The starting design is an antibody Fv set against adenosylmethionine decarboxylase from an unclassified Mesorhizobium.

Target: MDARVTDQPQAVQAQPFAPGLHLLVDFWECRGLRDAEGIERTLREAAAACGATVLGVILHNFGEGAGITGVALLAESHISIHTWPETGYAALDLFMCGRCDPRGALPVLEAWFSPGRTRITEHRRG

Starting design: VH: QVQLVESGAEVKKPGSSVKVSCKASGGEFDLRKISWVRQAPGRGLEWMGRFDLYYGTANYAQNFPGRVTITADKSTSTVYMELRSLTSDDTAVYYCARLPHSLNSHVWGQGTMVTVSS VL: AIRMTQSPSTLSASVGDRVTITCRASQTIGSFLAWYQQKPGKAPKLLIYDADFLQSGVPSRFSGSGSGTEFTLTISSLQPDDFATYYCQQDGPPSPFTFGQGTRLEIK

Modelled complex:
């Protein structure tokens, strides 16, 4: 599916438990990719911007010069991240159940990472 | 490499409005985080606000209460800044710039002189 | 809004001198601090980003340091091309992205 085109397949299966919307987010030319504390704060703020409840955040720092991987566990599902400071790239996925719209997190994430280019692919789950 | 090209100089009377354009060209057209910054003659740089083309949202500095509107036209890769209710204190060079900058990339327009006089 | 205060406002120096300009933020901005050089009639030119990273194409005699609320720009051996006005700027969240008032570096 092309991220710039809304997903129109009629779902073969109509129905909707409507468990949620899943975003795959690619950020290129980023800043802030090594700062675990800043990333944790940003993930918490991003979740709050969607009305989501953070249950916990686990980040692993791979060491000096290397990236960060981790997840914010939400009552409404999750936000995950992996960064590659050596190339300026961050990959995130945001999955939130139907009462939250994960697109609300995007301005918060963009404010911290300041990407030069972004690609977002939306996937309806269920 | 992306270039930002601004519209030409303007002379305005107090009480009127000015709308300055900022067109991106010469590269990939990611205009995210285009900010407007002004500089009065002999004075420092003053951030006015920005418009994020991807999200369609704008943020404004508090010292321009209700007087600034920033908009964009994706089809022409152009961002606009309109300043209303001009006074002589608004005489300045107006820059567009990608701020905050992205990694290894920054760009400023050449500046647009706006003179407000009676 | 976070206030950015530069010192000194004006600095006189000779070619070859080491000069230091400081910038203080009213609240912590981590390392989200940029330094710009501006010459009359021209747009500002980025010198340093993220407090201490040198922008591509900027001479190595320029360096930055600091974090939190206190930052410095240093020119290790002043050259004729360096006489200009210098600005610091908060270059990261939250908005507004404010500038210091500027430091004019003059030939002595």
């Amino acid at each position: 599916m092309d991220a710039r085109v809304t997903d129109q397949p009629q779902a073969v299966q109509a129905q909707p438990f409507a468990p949620g919307l899943h975003l795959l987010v690619d950020f290129w030319e980023c800043r802030g990719l090594r700062d675990a504390e800043g990333i944790e704060r940003t993930l918490r703020e991003a979740a709050a911007a969607c009305g989501a409840t953070v249950l916990g955040v686990i980040l692993h720092n791979f060491g000096e010069g290397a990236g960060i991987t981790g997840v914010a566990l939400l009552a409404e599902s999750h936000i995950s991240i992996h960064t590659w400071p050596e190339t300026g790239y961050a990959a995130l996925d945001l999955f939130m159940c139907g009462r939250c719209d994960p697109r609300g997190a995007l301005p918060v994430l963009e404010a911290w990472f300041s990407p030069g280019r972004t690609r977002i692919t939306e996937h309806r789950r269920g | 490499q992306v270039q930002l090209v601004e519209s030409g100089a303007e002379v305005k009377k107090p009480g009127s409005s000015v709308k300055v354009s900022c067109k991106a060209s010469g590269g990939e057209f990611d205009l995210r985080k285009i900010s407007w910054v002004r500089q009065a003659p002999g004075r420092g740089l003053e951030w006015m606000g920005r418009f994020d083309l991807y999200y369609g949202t704008a943020n404004y500095a508090q010292n321009f209460p209700g007087r600034v509107t920033i908009t964009a036209d994706k089809s022409t890769s152009t961002v606009y800044m309109e300043l209303r209710s001009l006074t002589s204190d608004d005489t300045a060079v107006y820059y567009c710039a990608r701020l905050p900058h992205s990694l290894n990339s920054h760009v400023w327009g050449q500046g647009t002189m706006v003179t407000v006089s009676s | 809004a976070i206030r950015m205060t530069q010192s000194p406002s004006t600095l006189s120096a000779s070619v070859g001198d080491r000069v230091t300009i400081t910038c203080r933020a009213s609240q912590t901005i981590g390392s989200f601090l940029a330094w710009y050089q501006q010459k009359p009639g021209k747009a500002p030119k980025l010198l340093i980003y993220d407090a201490d990273f040198l922008q591509s194409g900027v001479p190595s005699r320029f360096s930055g340091s600091g974090s939190g609320t206190e930052f410095t720009l240093t020119i290790s051996s002043l050259q004729p091309d360096d006489f200009a006005t210098y600005y610091c700027q908060q270059d990261g969240p939250p908005s507004p992205f404010t500038f210091g008032q500027g430091t004019r570096l003059e030939i002595k």

Residues are numbered sequentially along each chain. H: and L: mark the antibody's heavy and light chains, and target residues carry no prefix. All structures and all shifts in binding come from computation, with no measurement to confirm them.

H:R32 and H:K33 form salt bridges with E110 on a target helix, while L:F32 and L:P93 rest against W112. On a nearby loop, R31 pairs with L:D50 and L:D91, and E29 meets H:L103. Each mutant is compared with the template, the best design so far.

## Mutant 1

What does H:D30→G + H:H101→Y do?

Prediction: The mutant is expected to be a much weaker binder. H:D30 in CDR-H1 only grazes G116, but H:H101 in CDR-H3 hydrogen-bonds through backbone to R31 and S114. The mutant finds no reliable pose, and neither change can be blamed alone.

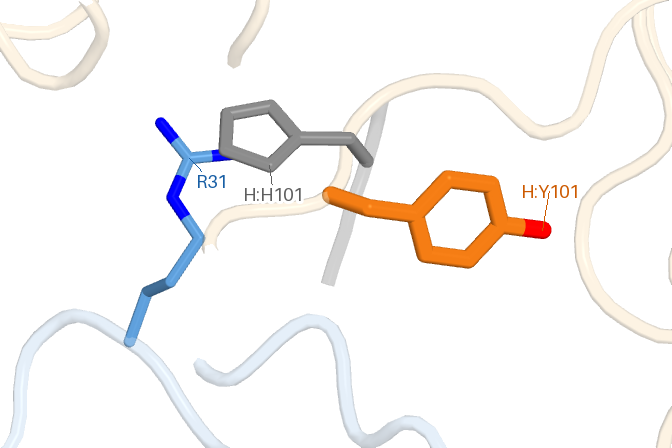
H:H101→Y near R31, overlaid on the template's pose, with the old side chain gray, the new one orange and the target blue. In every panel, a dashed line is a polar contact in that particular model; the description keeps to bonds found in a majority of the models.

## Mutant 2

How does H:L103→Q + L:F53→Y fare?

Prediction: It is inferior by the score. The glutamine keeps leucine's contacts with E29 and adds hydrogen bonds to the backbone of P85 and G88. In CDR-L2, tyrosine packs and hydrogen-bonds with R34, where phenylalanine has no lasting partner. These gains leave the decline unexplained.

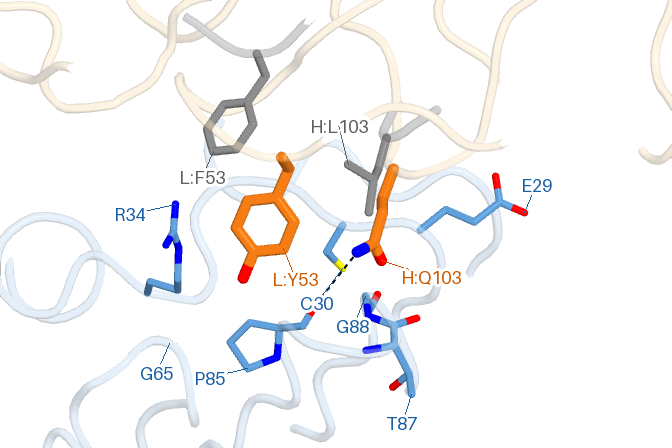
H:L103→Q + L:F53→Y with E29, R34, P85 and G88.

## Mutant 3

What follows from H:P100→A + H:H101→Y?

Prediction: Far weaker binding is expected. H:P100 merely brushes R31 and S114, whereas H:H101 bonds to both. No dependable pose emerges. The tyrosine is shared with mutant 1 and may fit this template poorly, though it is never tested alone.

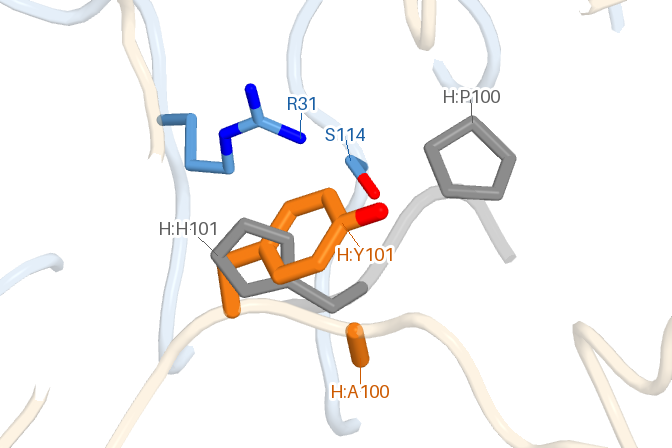
H:P100→A + H:H101→Y overlaid on the template's pose, near R31 and S114.

## Mutant 4

And H:D30→G + L:F53→Y?

Prediction: This pair is greatly inferior by the score, with no settled pose. Neither original residue makes much contact, so lost contacts explain little. Both mutants with H:G30 lose their pose, hinting that glycine loosens CDR-H1.

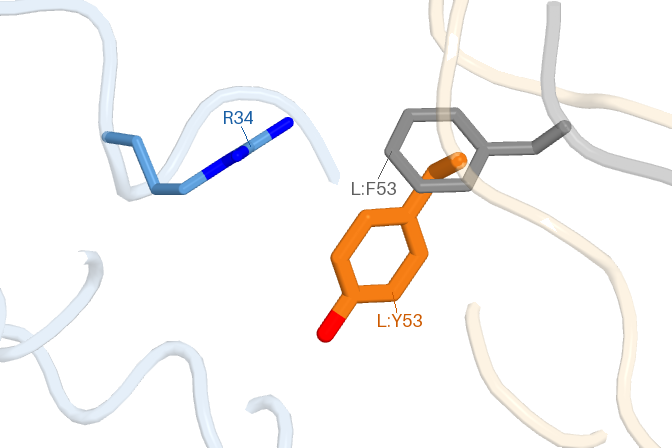
L:F53→Y beside R34.

## Mutant 5

What happens with H:K33→Y + H:H101→Y?

Prediction: The mutant is expected to be a stronger binder and becomes the template. The salt bridge from H:K33 to E110 goes, as do the hydrogen bonds of H:H101, and both tyrosines touch the target only lightly.

The pose shifts, however. H:L103 gives up its backbone bond to E29 and H:Y55 leaves P107, while H:D30 and H:R32 gain backbone-to-backbone hydrogen bonds with T118 and G116. This pairing along a target strand plausibly accounts for the gain.

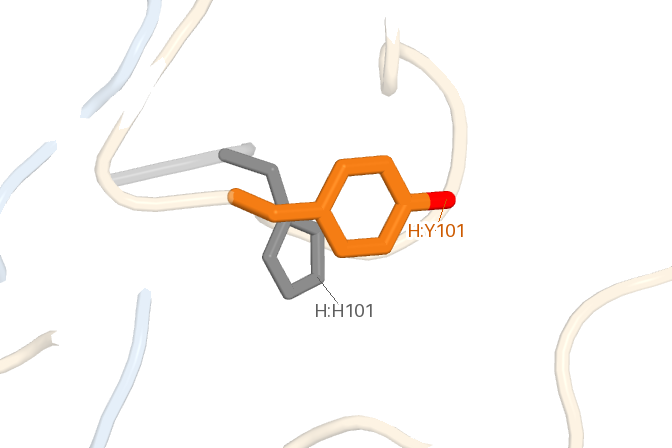
H:H101→Y, with the old binder overlaid on the new pose and no target residue near enough to draw.

## Mutant 6

Where does H:R98→S + H:S102→L lead?

Prediction: It leads to a far inferior score. In the new template's CDR-H3, H:R98 forms a salt bridge with E29 and a hydrogen bond to the G116 backbone, while H:S102 lies against E29. Serine lacks arginine's charge and reach, and leucine adds bulk. Either could explain why no convincing pose remains.

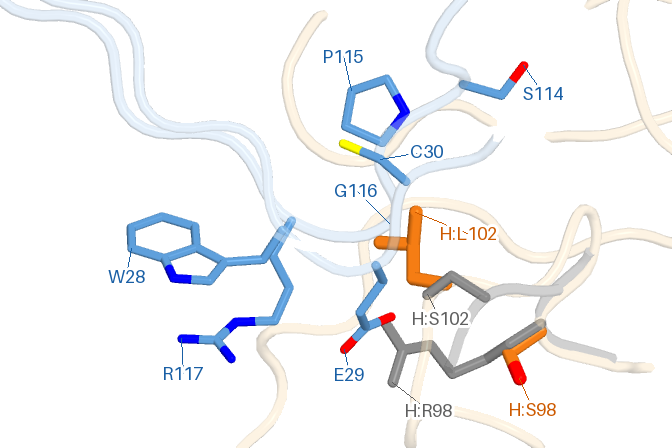
H:R98→S + H:S102→L overlaid on the template's pose, near E29, C30 and G116.

## Mutant 7

What about H:R32→Y alone?

Prediction: A much weaker binder is expected. The arginine pairs with E110, lies along P115 through T118, and hydrogen-bonds to G116 and T118. With tyrosine the pose becomes unreliable, suggesting that a long, positive side chain is needed to tie helix and strand to CDR-H1.

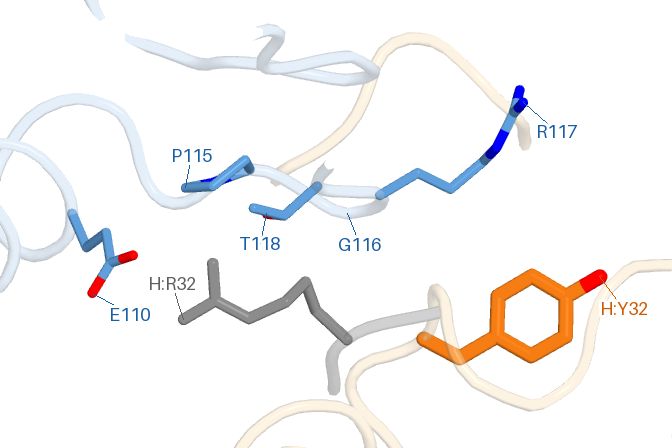
H:R32→Y overlaid on the template's pose, near E110 and P115 through T118.

## Mutant 8

How does the score respond to H:Y55→F + L:F53→Y?

Prediction: The mutant is far inferior. H:Y55 in CDR-H2 packs and hydrogen-bonds with E110, and L:F53 now leans on R34. The mutant has no trustworthy pose. Removing the hydroxyl that serves E110 is a plausible cause, though the second change clouds the comparison.

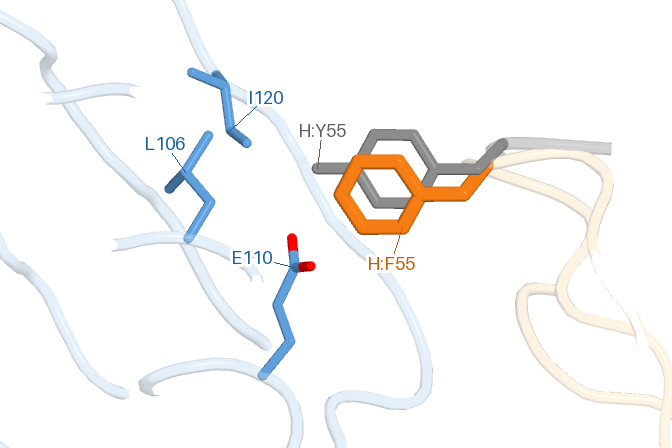
H:Y55→F overlaid on the template's pose, near L106, E110 and I120.

## Mutant 9

What comes of H:S102→G + L:F53→Y?

Prediction: Stronger binding is expected, and both changes enter the template. Glycine gives up serine's packing against E29 and just grazes C30. L:Y53 rests on R34 as phenylalanine does. Glycine may let CDR-H3 settle more comfortably, but the contacts show no clear reason and the credit cannot be divided.

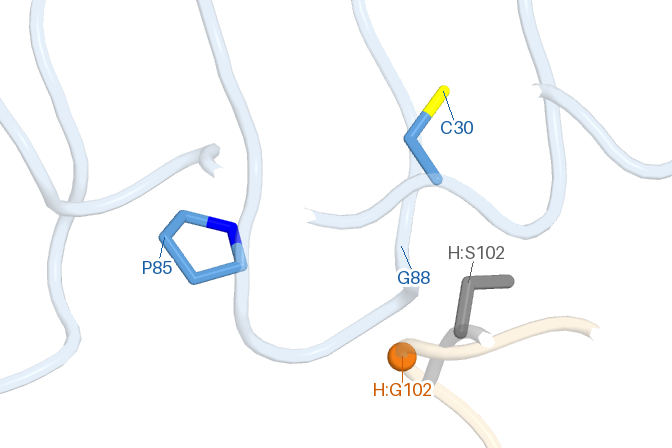
H:S102→G near C30, P85 and G88, with the old binder overlaid on the new pose.

## Mutant 10

What is the effect of H:G102→L?

Prediction: The result is inferior by the score. Leucine packs against G88, where glycine has only a faint contact with C30. Its bulk, or the loss of glycine's backbone freedom, may cost more than that packing returns.

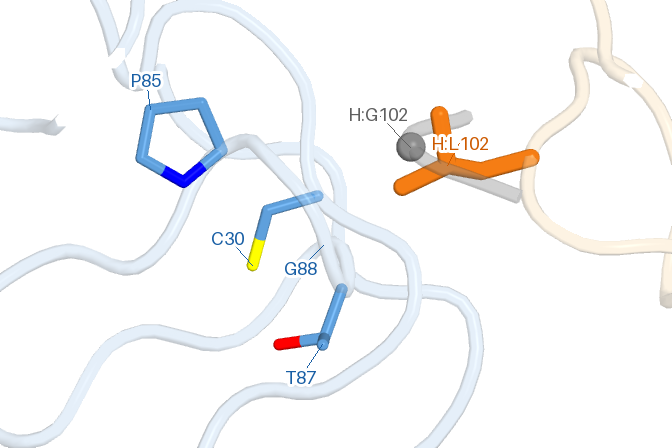
H:G102→L near C30, P85, T87 and G88.

## Mutant 11

What does H:P100→A do by itself?

Prediction: This is expected to be a much stronger binder, and it takes over as the template. Proline packs against E29, while alanine only skims E29 and G116, so added contact here is not the explanation. Removing the ring may free the CDR-H3 backbone to fit better. The same change appears in mutant 3, which shows how a change's context can mask its value.

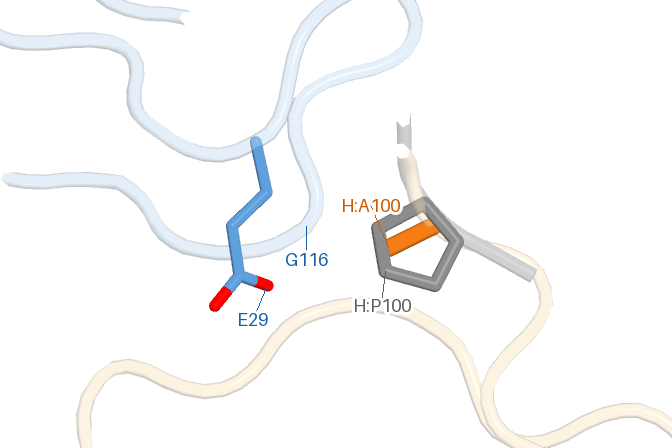
H:P100→A beside E29 and G116.

## Mutant 12

How does H:Y55→R compare?

Prediction: It is about level by the score, so the tyrosine stays. A salt bridge with E110 replaces the hydrogen bond and packing. Both side chains can donate hydrogen bonds to a carboxylate, which phenylalanine cannot, and that may be what this position needs.

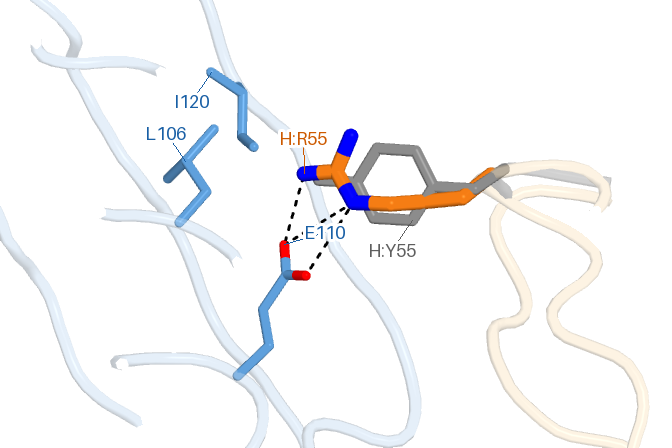
H:Y55→R near L106, E110 and I120.

## Mutant 13

What if we make H:Y33→K + H:A100→P?

Prediction: The mutant is expected to be a far weaker binder. H:Y33 lightly touches E110, S114 and P115, and H:A100 skims E29 and G116, yet restoring the starting residues leaves no reliable pose.

Proline's return undoes the gain of mutant 11. But mutant 9 holds a pose with that proline and differs from this one only at H:33. The tyrosine therefore seems to support the pose, perhaps in concert with H:Y101.

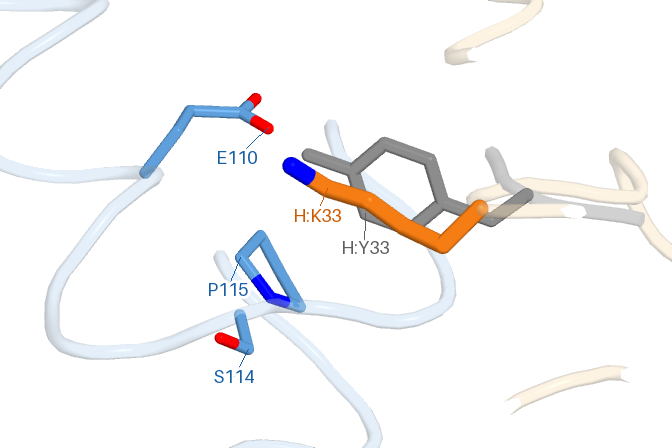
H:Y33→K near E110, S114 and P115.

## Mutant 14

How about L:F32→Y + L:Y53→V?

Prediction: The pair is inferior by the score. In CDR-L1, tyrosine keeps phenylalanine's contact with R31 but loses W112, and the short valine no longer holds R34. L:D50 gains a salt bridge with R31, which apparently does not make up for the lost aromatic packing.

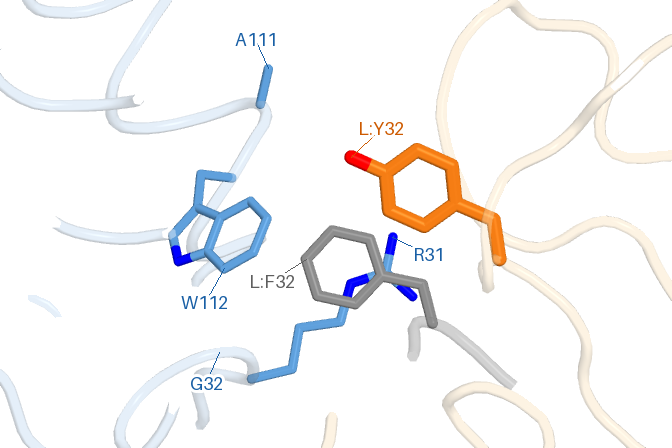
L:F32→Y near R31, A111 and W112.

## Mutant 15

What do we get from H:L31→M + H:Y101→R?

Prediction: Much weaker binding is expected. Methionine loses leucine's packing against R117 and only brushes G116. H:Y101 by now covers E29, C30 and R31 and hydrogen-bonds to R31, whereas arginine puts a like charge beside R31.

H:S105 gains a hydrogen bond to E29, but H:D30 loses its bonds to T118 and R119, and H:R98 its bond to G116. Repulsion and a loosened hold on the strand probably both contribute.

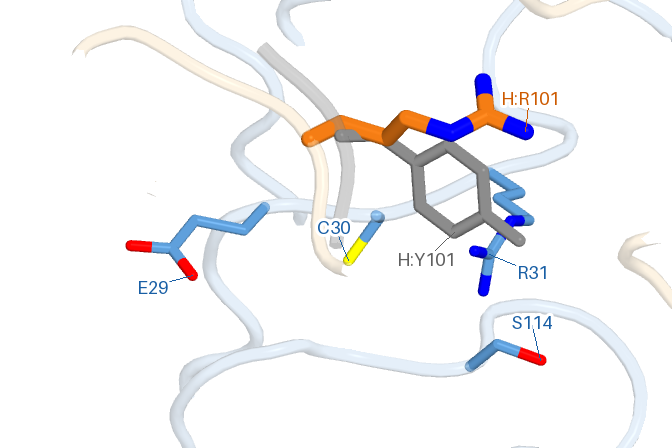
H:Y101→R near E29, C30, R31 and S114.

## What the target wants

The best design is mutant 11, far superior to the start by the score and with a confidently modelled interface. It carries H:K33→Y + H:P100→A + H:H101→Y + H:S102→G + L:F53→Y.

Final design: VH: QVQLVESGAEVKKPGSSVKVSCKASGGEFDLRYISWVRQAPGRGLEWMGRFDLYYGTANYAQNFPGRVTITADKSTSTVYMELRSLTSDDTAVYYCARLAYGLNSHVWGQGTMVTVSS VL: AIRMTQSPSTLSASVGDRVTITCRASQTIGSFLAWYQQKPGKAPKLLIYDADYLQSGVPSRFSGSGSGTEFTLTISSLQPDDFATYYCQQDGPPSPFTFGQGTRLEIK

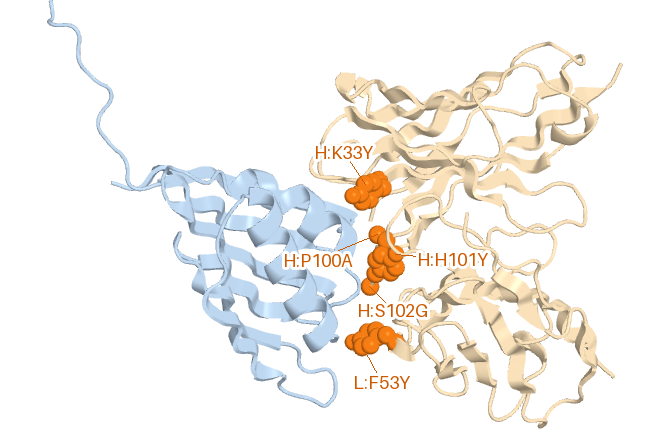
The final complex, with the target pale blue, the binder pale orange and the changed side chains as orange spheres.

The predictions favor a CDR-H1 that pairs with the target strand from G116 to R119. H:D30 offers an acid to R119, H:L31 packs against R117, and the long, positive H:R32 reaches E110. E110 also suits a hydrogen-bond donor at H:55, either tyrosine or arginine. Tyrosine at H:33 appears to support this pose despite its light contacts.

On the target's loop, the models pair E29 with H:R98 and surround R31 with aromatic rings and acids, notably H:Y101, L:F32 and L:D91. R34 meets L:D52 and the ring of L:Y53. Within CDR-H3, the predictions prefer small residues, alanine at H:100 and glycine at H:102.

They argue against replacing H:R32 with tyrosine, restoring lysine at H:33 or proline at H:100, and adding bulk at H:102. Less certainly, since the evidence comes from paired changes, they disfavor glycine at H:30, phenylalanine at H:55 and a positive charge facing R31.